Researcher: How does a nanobody grip a site where exposed aromatic rings lie beside long, charged side chains? The target is a FlgD/Vpr Ig-like domain-containing protein.

Target: MSGRGLRYYLGYPEPNPSRGKVMVEYSVPEDVKVRLGVYDVAGRRVRDLVSGRVKAGIHRLEWDRRDVRGRLLPSGVYFLRLEAGEFRKTRKLLLLGR

Starting nanobody: QVQLVESGGALVQPGGSLRLSCAASGFPNDDRFDRWYRQAPGKEREWVAGMFYPFNITSYEDSVKGRFTISRDDARNTVYLQMNSLKPEDTAVYYCNVLDRDDYWGQGTQVTVSS

Predicted starting complex, target first:
């Protein structure tokens, strides 16, 4: 895969709704500082998935539904938010009970 | 240049109502958290209500549910907190907060609920 056609992009988390782990895909067309975070409905950042400079390209990662302390997040609505340079995008995520 | 200016704080009797306003100058009108916090004397600042635009998802601290309503006027870029059935325990300085990339705070407006 070449870098041609790359854009700033945040995919929809999968699965959504989720009872467990969540796959996340994003892309950046250039080397850039990124923050990819999970927020609750009060706007509290409960997990940083990525924080720092990343290389241009498509990035995929798995989130284990755990907060920064390693505790499973309760069921509810959460927001997955990518900040990369001037680009910002947020996806809604529903975590189900287990 | 961004600026948050709260207004509408007053002295009100228990059971009364009050509407707070927060003018959010210079902030984009989307993809942000608009929040209200309050701080009573001698206590830590506590979250009261929040709203994430553009999904229009609102949330409230348990003690204010059913009494307080957060809302937003997009054209005026202004956030409101409608406070009904006020109690002495609601006495506090109320702060508007916008979470964009960082937290931004207003200066606060005093609400006093006293007979």
């Amino acid at each position: 895969m070449s870098g041609r056609g790359l854009r700033y992009y945040l995919g929809y988390p999968e699965p959504n709704p989720s009872r467990g782990k969540v796959m996340v895909e994003y892309s950046v067309p250039e080397d850039v500082k990124v923050r990819l975070g999970v927020y609750d409905v009060a706007g509290r950042r409960v997990r940083d998935l990525v924080s720092g400079r990343v290389k241009a390209g498509i990035h995929r990662l798995e989130w284990d539904r755990r907060d920064v302390r390693g505790r499973l997040l309760p069921s509810g609505v959460y927001f997955l938010r990518l900040e990369a340079g001037e680009f910002r995008k947020t996806r809604k995520l529903l975590l189900l009970g287990r | 240049q961004v600026q948050l200016v709260e207004s509408g704080g007053a002295l009100v009797q228990p059971g009364g109502s009050l509407r707070l306003s927060c003018a959010a100058s210079g902030f984009p009108n989307d993809d942000r958290f608009d929040r209200w916090y309050r701080q009573a004397p001698g206590k830590e600042r506590e979250w009261v209500a929040g709203m994430f635009y553009p999904f229009n998802i609102t949330s409230y601290e348990d003690s204010v549910k059913g009494r307080f309503t957060i809302s937003r006027d997009d054209a005026r870029n202004t956030v409101y907190l409608q406070m009904n059935s006020l109690k002495p325990e609601d006495t506090a300085v109320y702060y508007c907060n916008v979470l964009d990339r960082d937290d931004y705070w207003g200066q606060g407006t005093q609400v006093t609920v006293s007979s």

Modeller: It has to cover the rings while accommodating the charges. The target's strands display Tyr39 and Phe79 along with Arg81, Arg88 and Lys92, and a loop runs through Val41, Ala42 and Gly43. Every structure and change in binding here is computed, not measured. Nanobody numbering is sequential along the chain.

Researcher: In the nanobody's CDR1, Phe33 rests against target Tyr39, Gly43 and Phe79. What does F33W do?

Modeller: It is predicted to bind better and becomes the running best. Trp33 keeps those contacts and adds a hydrogen bond to the target's Val41 backbone. Indole probably suits this spot by combining a broad ring with an NH donor.

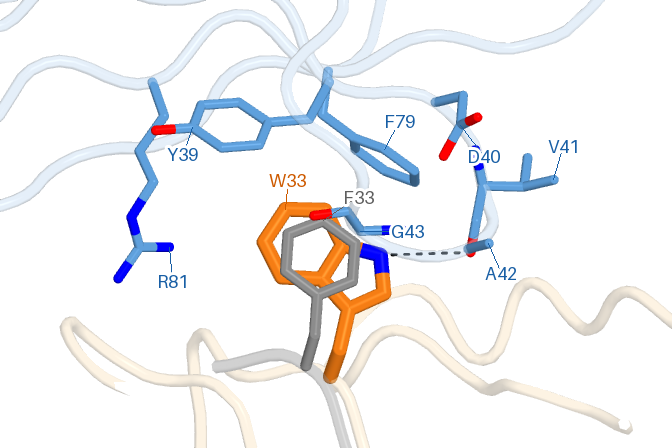
F33W near target Tyr39, Val41 and Phe79, with the old side chain gray, the new one orange and target residues blue, as in every close-up. The close-ups each come from a single predicted structure, whose polar contacts are dashed; the text goes by what most predictions agree on, which may be fewer bonds.

Researcher: Ser59 in CDR2 touches target Val41 and hydrogen-bonds to its backbone. And S59M?

Modeller: Predicted binding is worse. Met59 still touches Val41 but loses the hydrogen bond, though binder Asp31 gains a backbone bond to target Arg88. Methionine may be too long here.

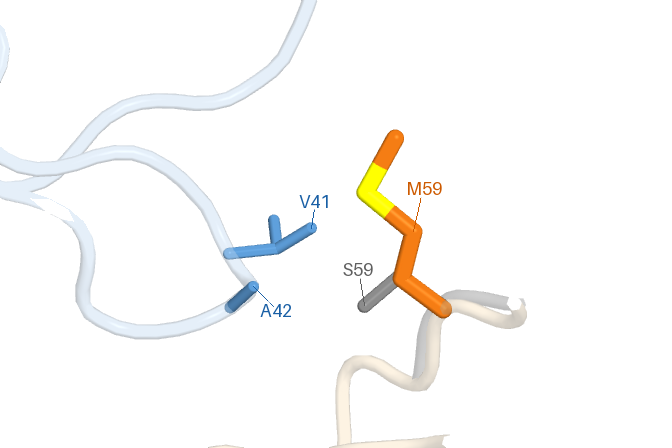
S59M beside target Val41 and Ala42.

Researcher: Take W33R+F55H+D100R. Trp33 holds the contacts just described, Phe55 in CDR2 lies against target Phe79 and Lys92, and Asp100 in CDR3 makes a backbone hydrogen bond to target Arg81.

Modeller: This variant is predicted to bind far worse, with no reliable placement on the target. Bringing arginines toward an already basic surface could contribute, but the three changes cannot be separated.

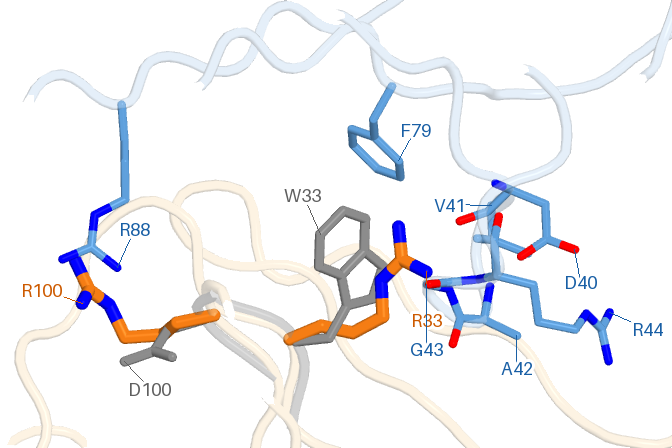
W33R and D100R laid onto the earlier design's pose, near target Phe79 and Arg88.

Researcher: What about D31N+I57L? Asp31 in CDR1 has a salt bridge and backbone bond to target Arg81, plus a hydrogen bond to Thr90. Ile57 in CDR2 contacts target Val77, Phe79 and Lys92.

Modeller: The pair is predicted to bind worse. Asn31 hydrogen-bonds to both partners but cannot form a salt bridge, and Leu57 reaches only Phe79. Either loss might matter.

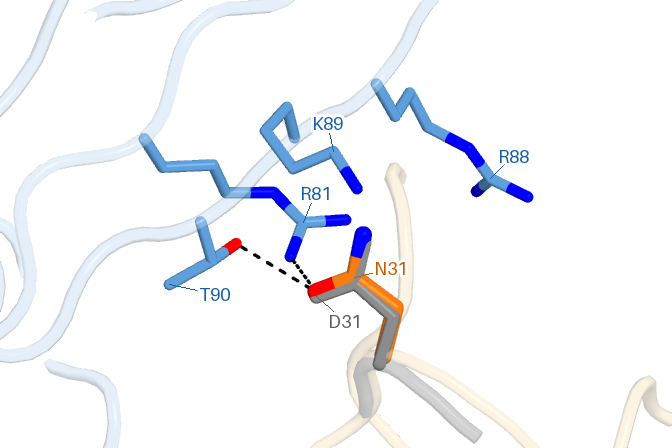
D31N near target Arg81, Arg88 and Thr90.

Researcher: Arg35 in CDR1 hydrogen-bonds to the target's Ala42 backbone, and Phe52 in CDR2 covers target Phe79 and Thr90. How does R35K+F52E fare?

Modeller: Far worse, by prediction, and no dependable complex emerges. A carboxylate against Phe79 is a plausible problem, though the lysine may share the blame.

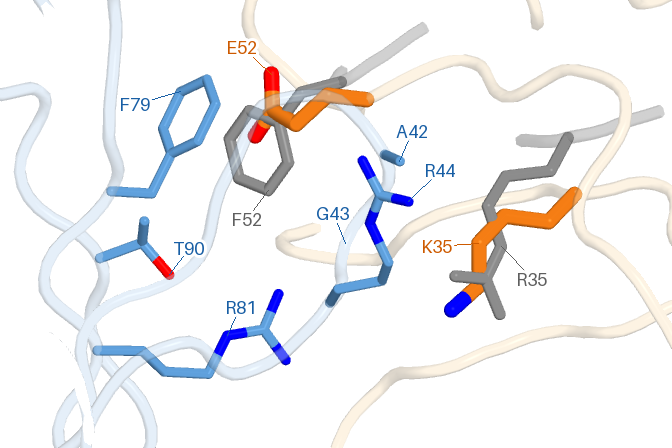
F52E and R35K near target Ala42, Phe79 and Thr90.

Researcher: P54E+I57V alters CDR2 twice. Pro54 has no lasting target contact, while Ile57 meets target Val77, Phe79 and Lys92.

Modeller: It is predicted to bind far better and takes over as the running best. Val57 keeps Val77 and Phe79, and Glu54 finds no steady partner, so the contacts don't explain the gain. Added negative charge or a freer loop might help, but neither change is isolated.

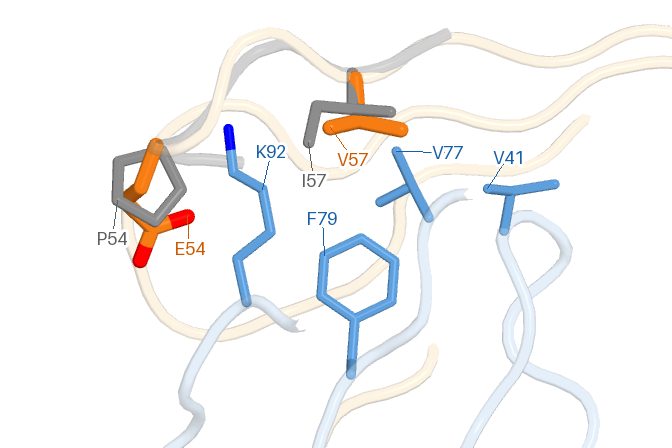
I57V and P54E, with target Val77, Phe79 and Lys92.

Researcher: Consider W33F+F55D+V57I. Trp33 now touches target Tyr39, Gly43, Phe79 and Arg81. Phe55 spans target Phe79, Thr90, Arg91 and Lys92, and Val57 meets Val77 and Phe79.

Modeller: The prediction is much worse binding, without a trustworthy pose. Two changes restore residues from earlier designs that did dock, which casts suspicion on losing the Phe55 ring.

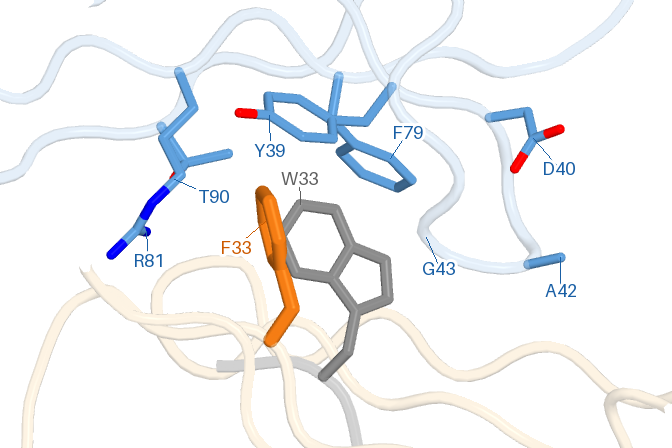
W33F near target Tyr39, Gly43 and Phe79.

Researcher: Arg101 in CDR3 leans on target Glu83 and hydrogen-bonds to the Gly85 backbone, but sits near the like charge of Arg88. What happens with R101A?

Modeller: It is predicted to bind worse. Ala101 only grazes target Arg81, Glu83 and Arg88. Arginine's contacts apparently outweigh any repulsion.

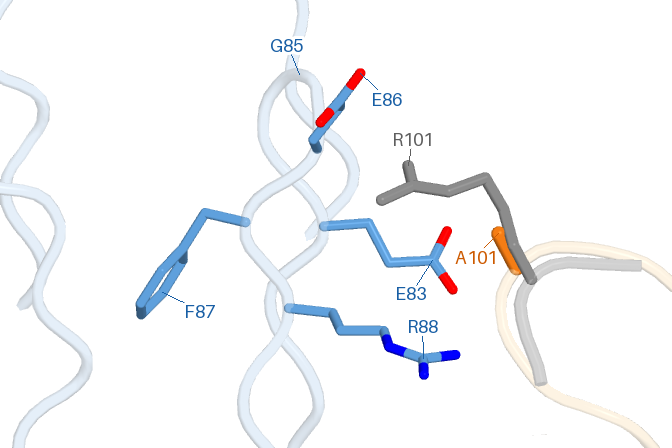
R101A near target Glu83, Gly85 and Arg88.

Researcher: And T58I, at a CDR2 threonine with no stable target contact?

Modeller: Predicted binding is essentially unchanged, so Thr58 stays. Ile58 also makes no steady contact. Binder Asp31 gains contact with target Arg88, while Ser59 loses its hydrogen bond, suggesting that this bond alone is not decisive.

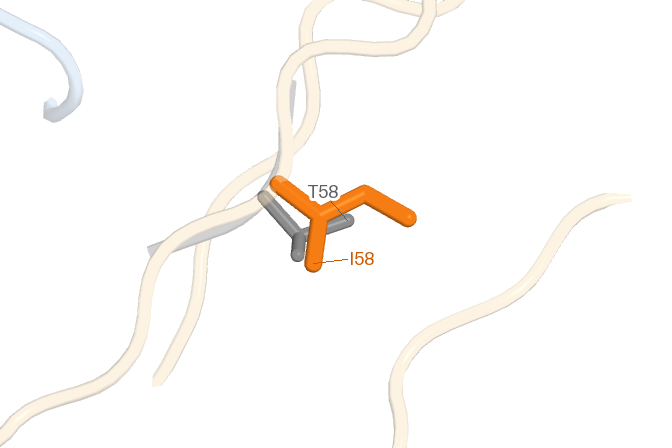
T58I, with no target residue close enough to draw.

Researcher: What does F52L do to the ring covering target Phe79 and Thr90?

Modeller: That variant is predicted to bind worse. Leu52 retains only Phe79. Binder Asp31 gains contact with target Arg88 but loses its Arg81 salt bridge, while binder Phe55 and Val57 lose Arg91 and Val77, respectively. The ring may help seat its neighbours.

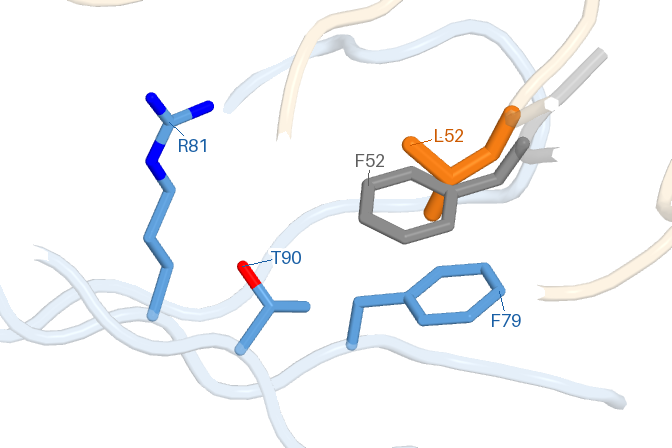
F52L near target Phe79, Arg81 and Thr90.

Researcher: What about R35K alone, replacing the arginine that bonds to the target's Ala42 backbone?

Modeller: Worse binding is predicted. Lys35 keeps that bond and nestles against Ala42, while binder Ser59 loses its bond to target Val41. These shifts don't clearly explain the result, though arginine's longer reach may fit better.

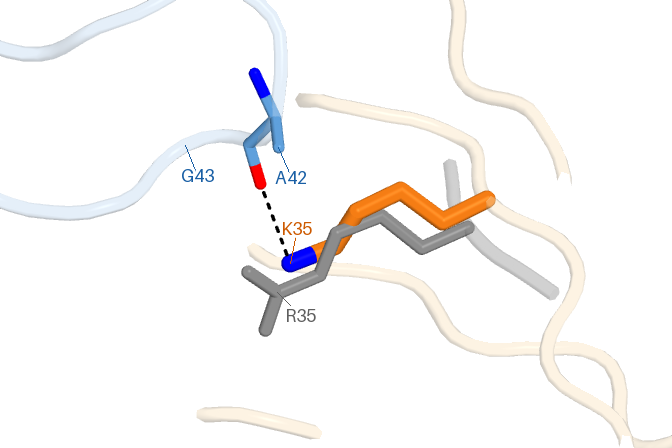
R35K beside target Ala42 and Gly43.

Researcher: Take F55D+R101Y. Phe55 covers target Phe79 and Thr90 through Lys92, and Arg101 engages target Glu83 and Gly85.

Modeller: It is predicted to bind far worse, and its position on the target is uncertain. Both changes replace well-connected side chains, so either could be responsible.

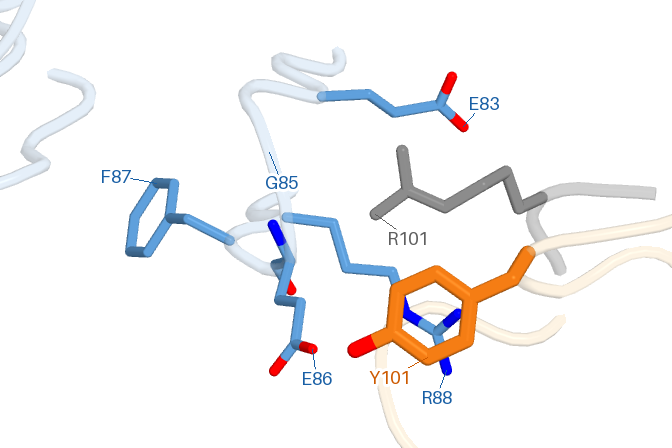
R101Y laid onto the earlier design's pose, near target Glu83, Gly85 and Arg88.

Researcher: F55W+S59M changes that same phenylalanine and the serine bonded to target Val41. What results?

Modeller: Binding is predicted to be much worse, with no convincing arrangement. S59M was already unfavorable in an earlier background, and tryptophan may add crowding.

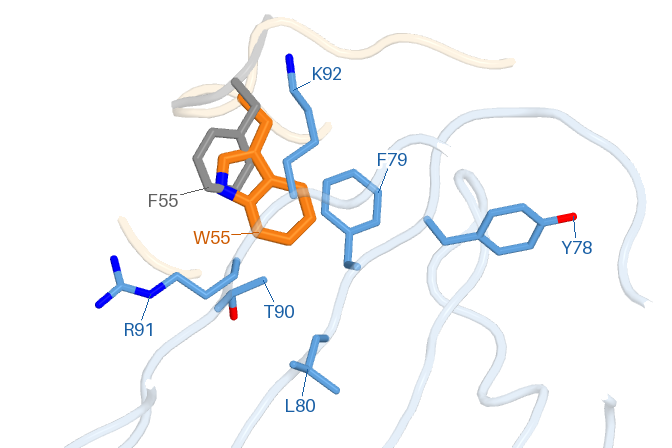
F55W laid onto the earlier design's pose, near target Phe79, Thr90 and Lys92.

Researcher: And S59L by itself, at that serine against target Val41?

Modeller: This single change is predicted to bind far worse, leaving no credible pose. Together with methionine's result, it suggests little room for a large hydrophobic side chain beside this loop.

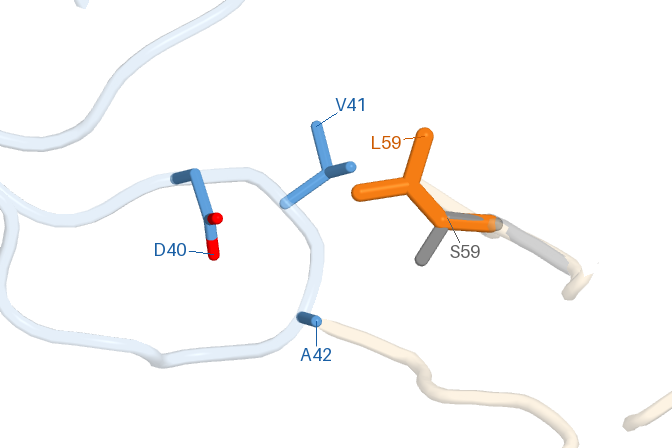
S59L laid onto the earlier design's pose, beside target Asp40, Val41 and Ala42.

Researcher: How about F55Y+V57I? Both residues touch target Phe79, with Phe55 also reaching Thr90 through Lys92, and Val57 reaching Val77.

Modeller: The combination is predicted to bind worse. Tyr55 and Ile57 each contact just Phe79 and Lys92. The extra bulk may shift CDR2 away from its other partners.

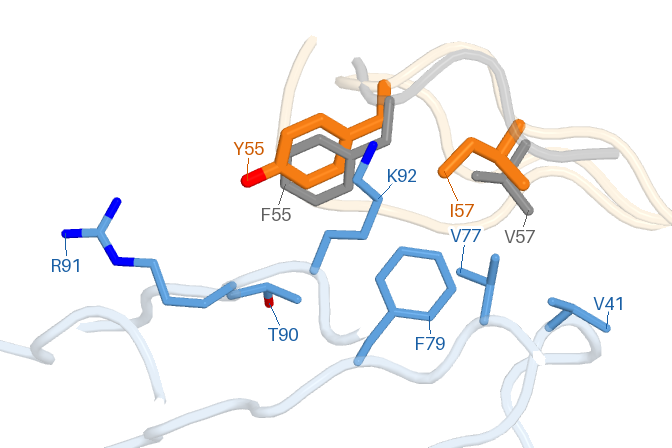
F55Y and V57I near target Val77, Phe79 and Lys92.

Researcher: In W33F+D34I+L99F, Trp33 starts against target Tyr39, Gly43, Phe79 and Arg81. Asp34 in CDR1 has no steady partner, and Leu99 in CDR3 touches target Gly43.

Modeller: Here the prediction is worse binding. Phe33 trades Tyr39 and Arg81 for Ala42, Phe99 contacts Tyr39 instead of Gly43, and Ile34 stays unengaged. Elsewhere, binder Asp100 loses a salt bridge to target Arg88, among other shifts. The result fits a preference for Trp33 without isolating it.

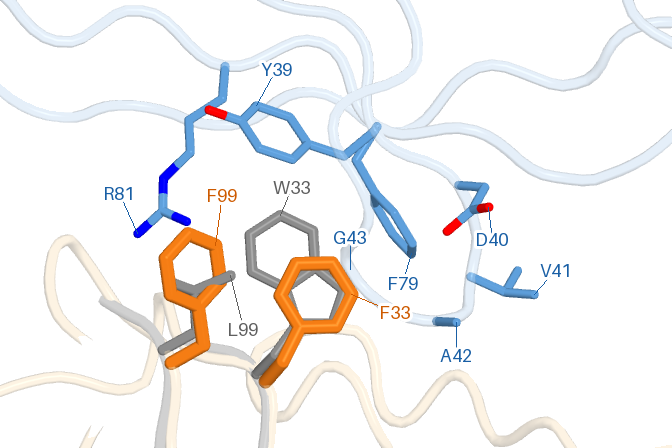
W33F and L99F near target Tyr39, Gly43 and Phe79.

Researcher: What of F55I+R101A, replacing the ring over target Phe79 and the arginine against target Glu83?

Modeller: It is predicted to bind far worse, with no dependable docking. R101A alone cost less, so isoleucine probably adds harm, perhaps by covering less surface.

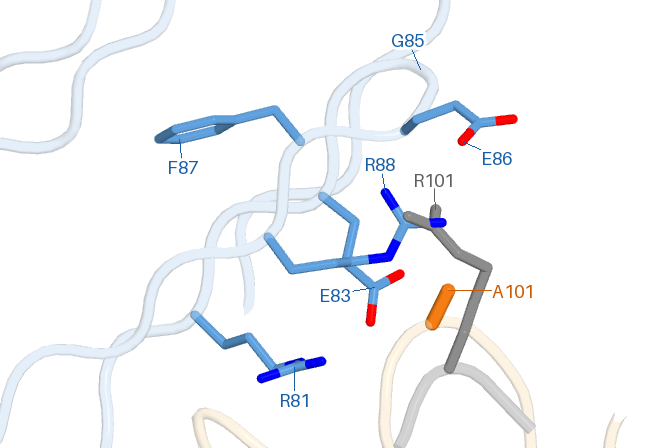
R101A near target Glu83, Gly85 and Arg88.

Researcher: Asp31 now forms salt bridges with target Arg81 and Arg88, alongside its Arg81 backbone bond and Thr90 hydrogen bond. What does D31Y do?

Modeller: Predicted binding gets worse. Tyr31 keeps only the backbone bond. Binder Trp33 regains its bond to target Val41, but binder Asp100 and Arg101 lose packing against Arg88 and Glu83, respectively. A small acid seems better matched to the two arginines.

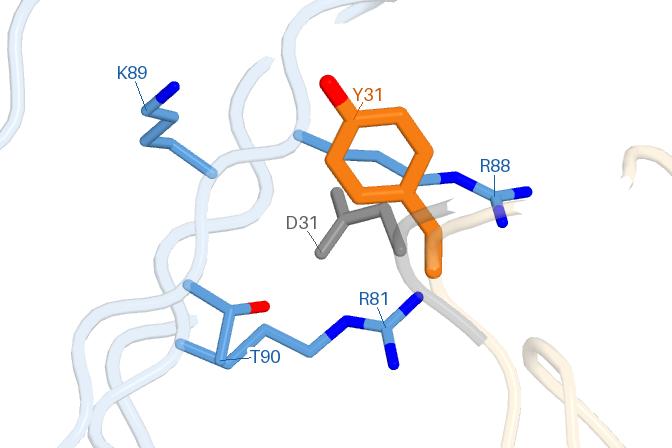
D31Y near target Arg81, Arg88 and Thr90.

Researcher: Consider N29D+D34L+D100L. Asn29 and Asp34 in CDR1 lack steady contacts. Asp100 lies against target Arg88, salt-bridges to it and makes a backbone bond to Arg81.

Modeller: This is predicted to bind better and becomes the running best. Asp29 forms a salt bridge with Arg88, Leu100 keeps the packing and backbone bond, and Leu34 has no steady partner. Binder Asp31 and Trp33 gain hydrogen bonds involving target Arg88 and Val41, respectively. Charge pairing seems to move from CDR3 to CDR1, though no single change can take credit.

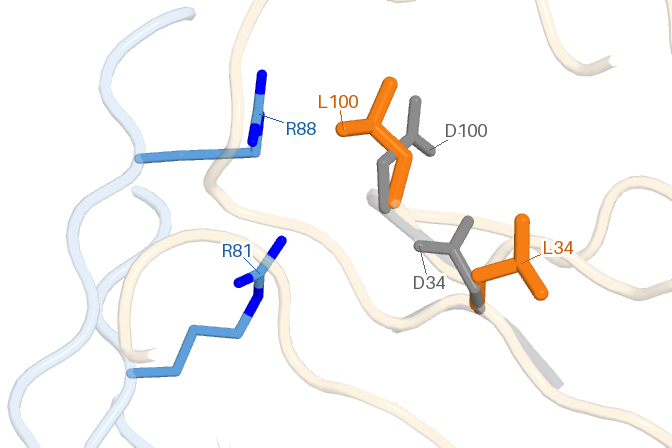
D100L and D34L, with target Arg81 and Arg88.

Researcher: Which design is best overall?

Modeller: That one, carrying N29D+F33W+D34L+P54E+I57V+D100L. It is predicted to bind far better than the start, with a confidently modelled interface in which Glu54 now salt-bridges to target Lys89.

Final nanobody: QVQLVESGGALVQPGGSLRLSCAASGFPDDDRWLRWYRQAPGKEREWVAGMFYEFNVTSYEDSVKGRFTISRDDARNTVYLQMNSLKPEDTAVYYCNVLLRDDYWGQGTQVTVSS

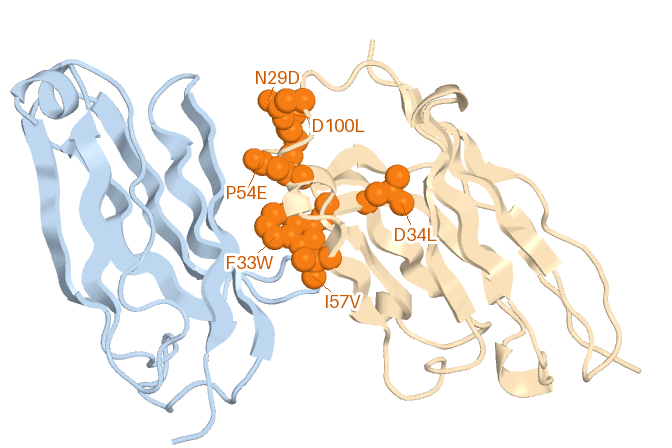
The final complex, with the target pale blue, the binder pale orange and side chains that differ from the start as orange spheres.

Researcher: So what does this target want from a binder?

Modeller: The predictions favor a hydrophobic cover over target Phe79, made of binder Trp33, Phe52, Phe55 and Val57. They favor acids facing the target's basic residues, chiefly Asp31, with Asp29 and Glu54 supported only in combination. At the edges, they prefer Arg35 and a small Ser59 against the target's Val41 and Ala42 loop, and Arg101 beside target Glu83. Position 100 can keep its backbone bond and packing without being acidic.

They argue against bulk at 59, shrinking Phe52 or Arg101, lysine at 35 and removing the charge at 31. Every replacement of Phe55 also came with worse predicted binding, though always alongside other changes.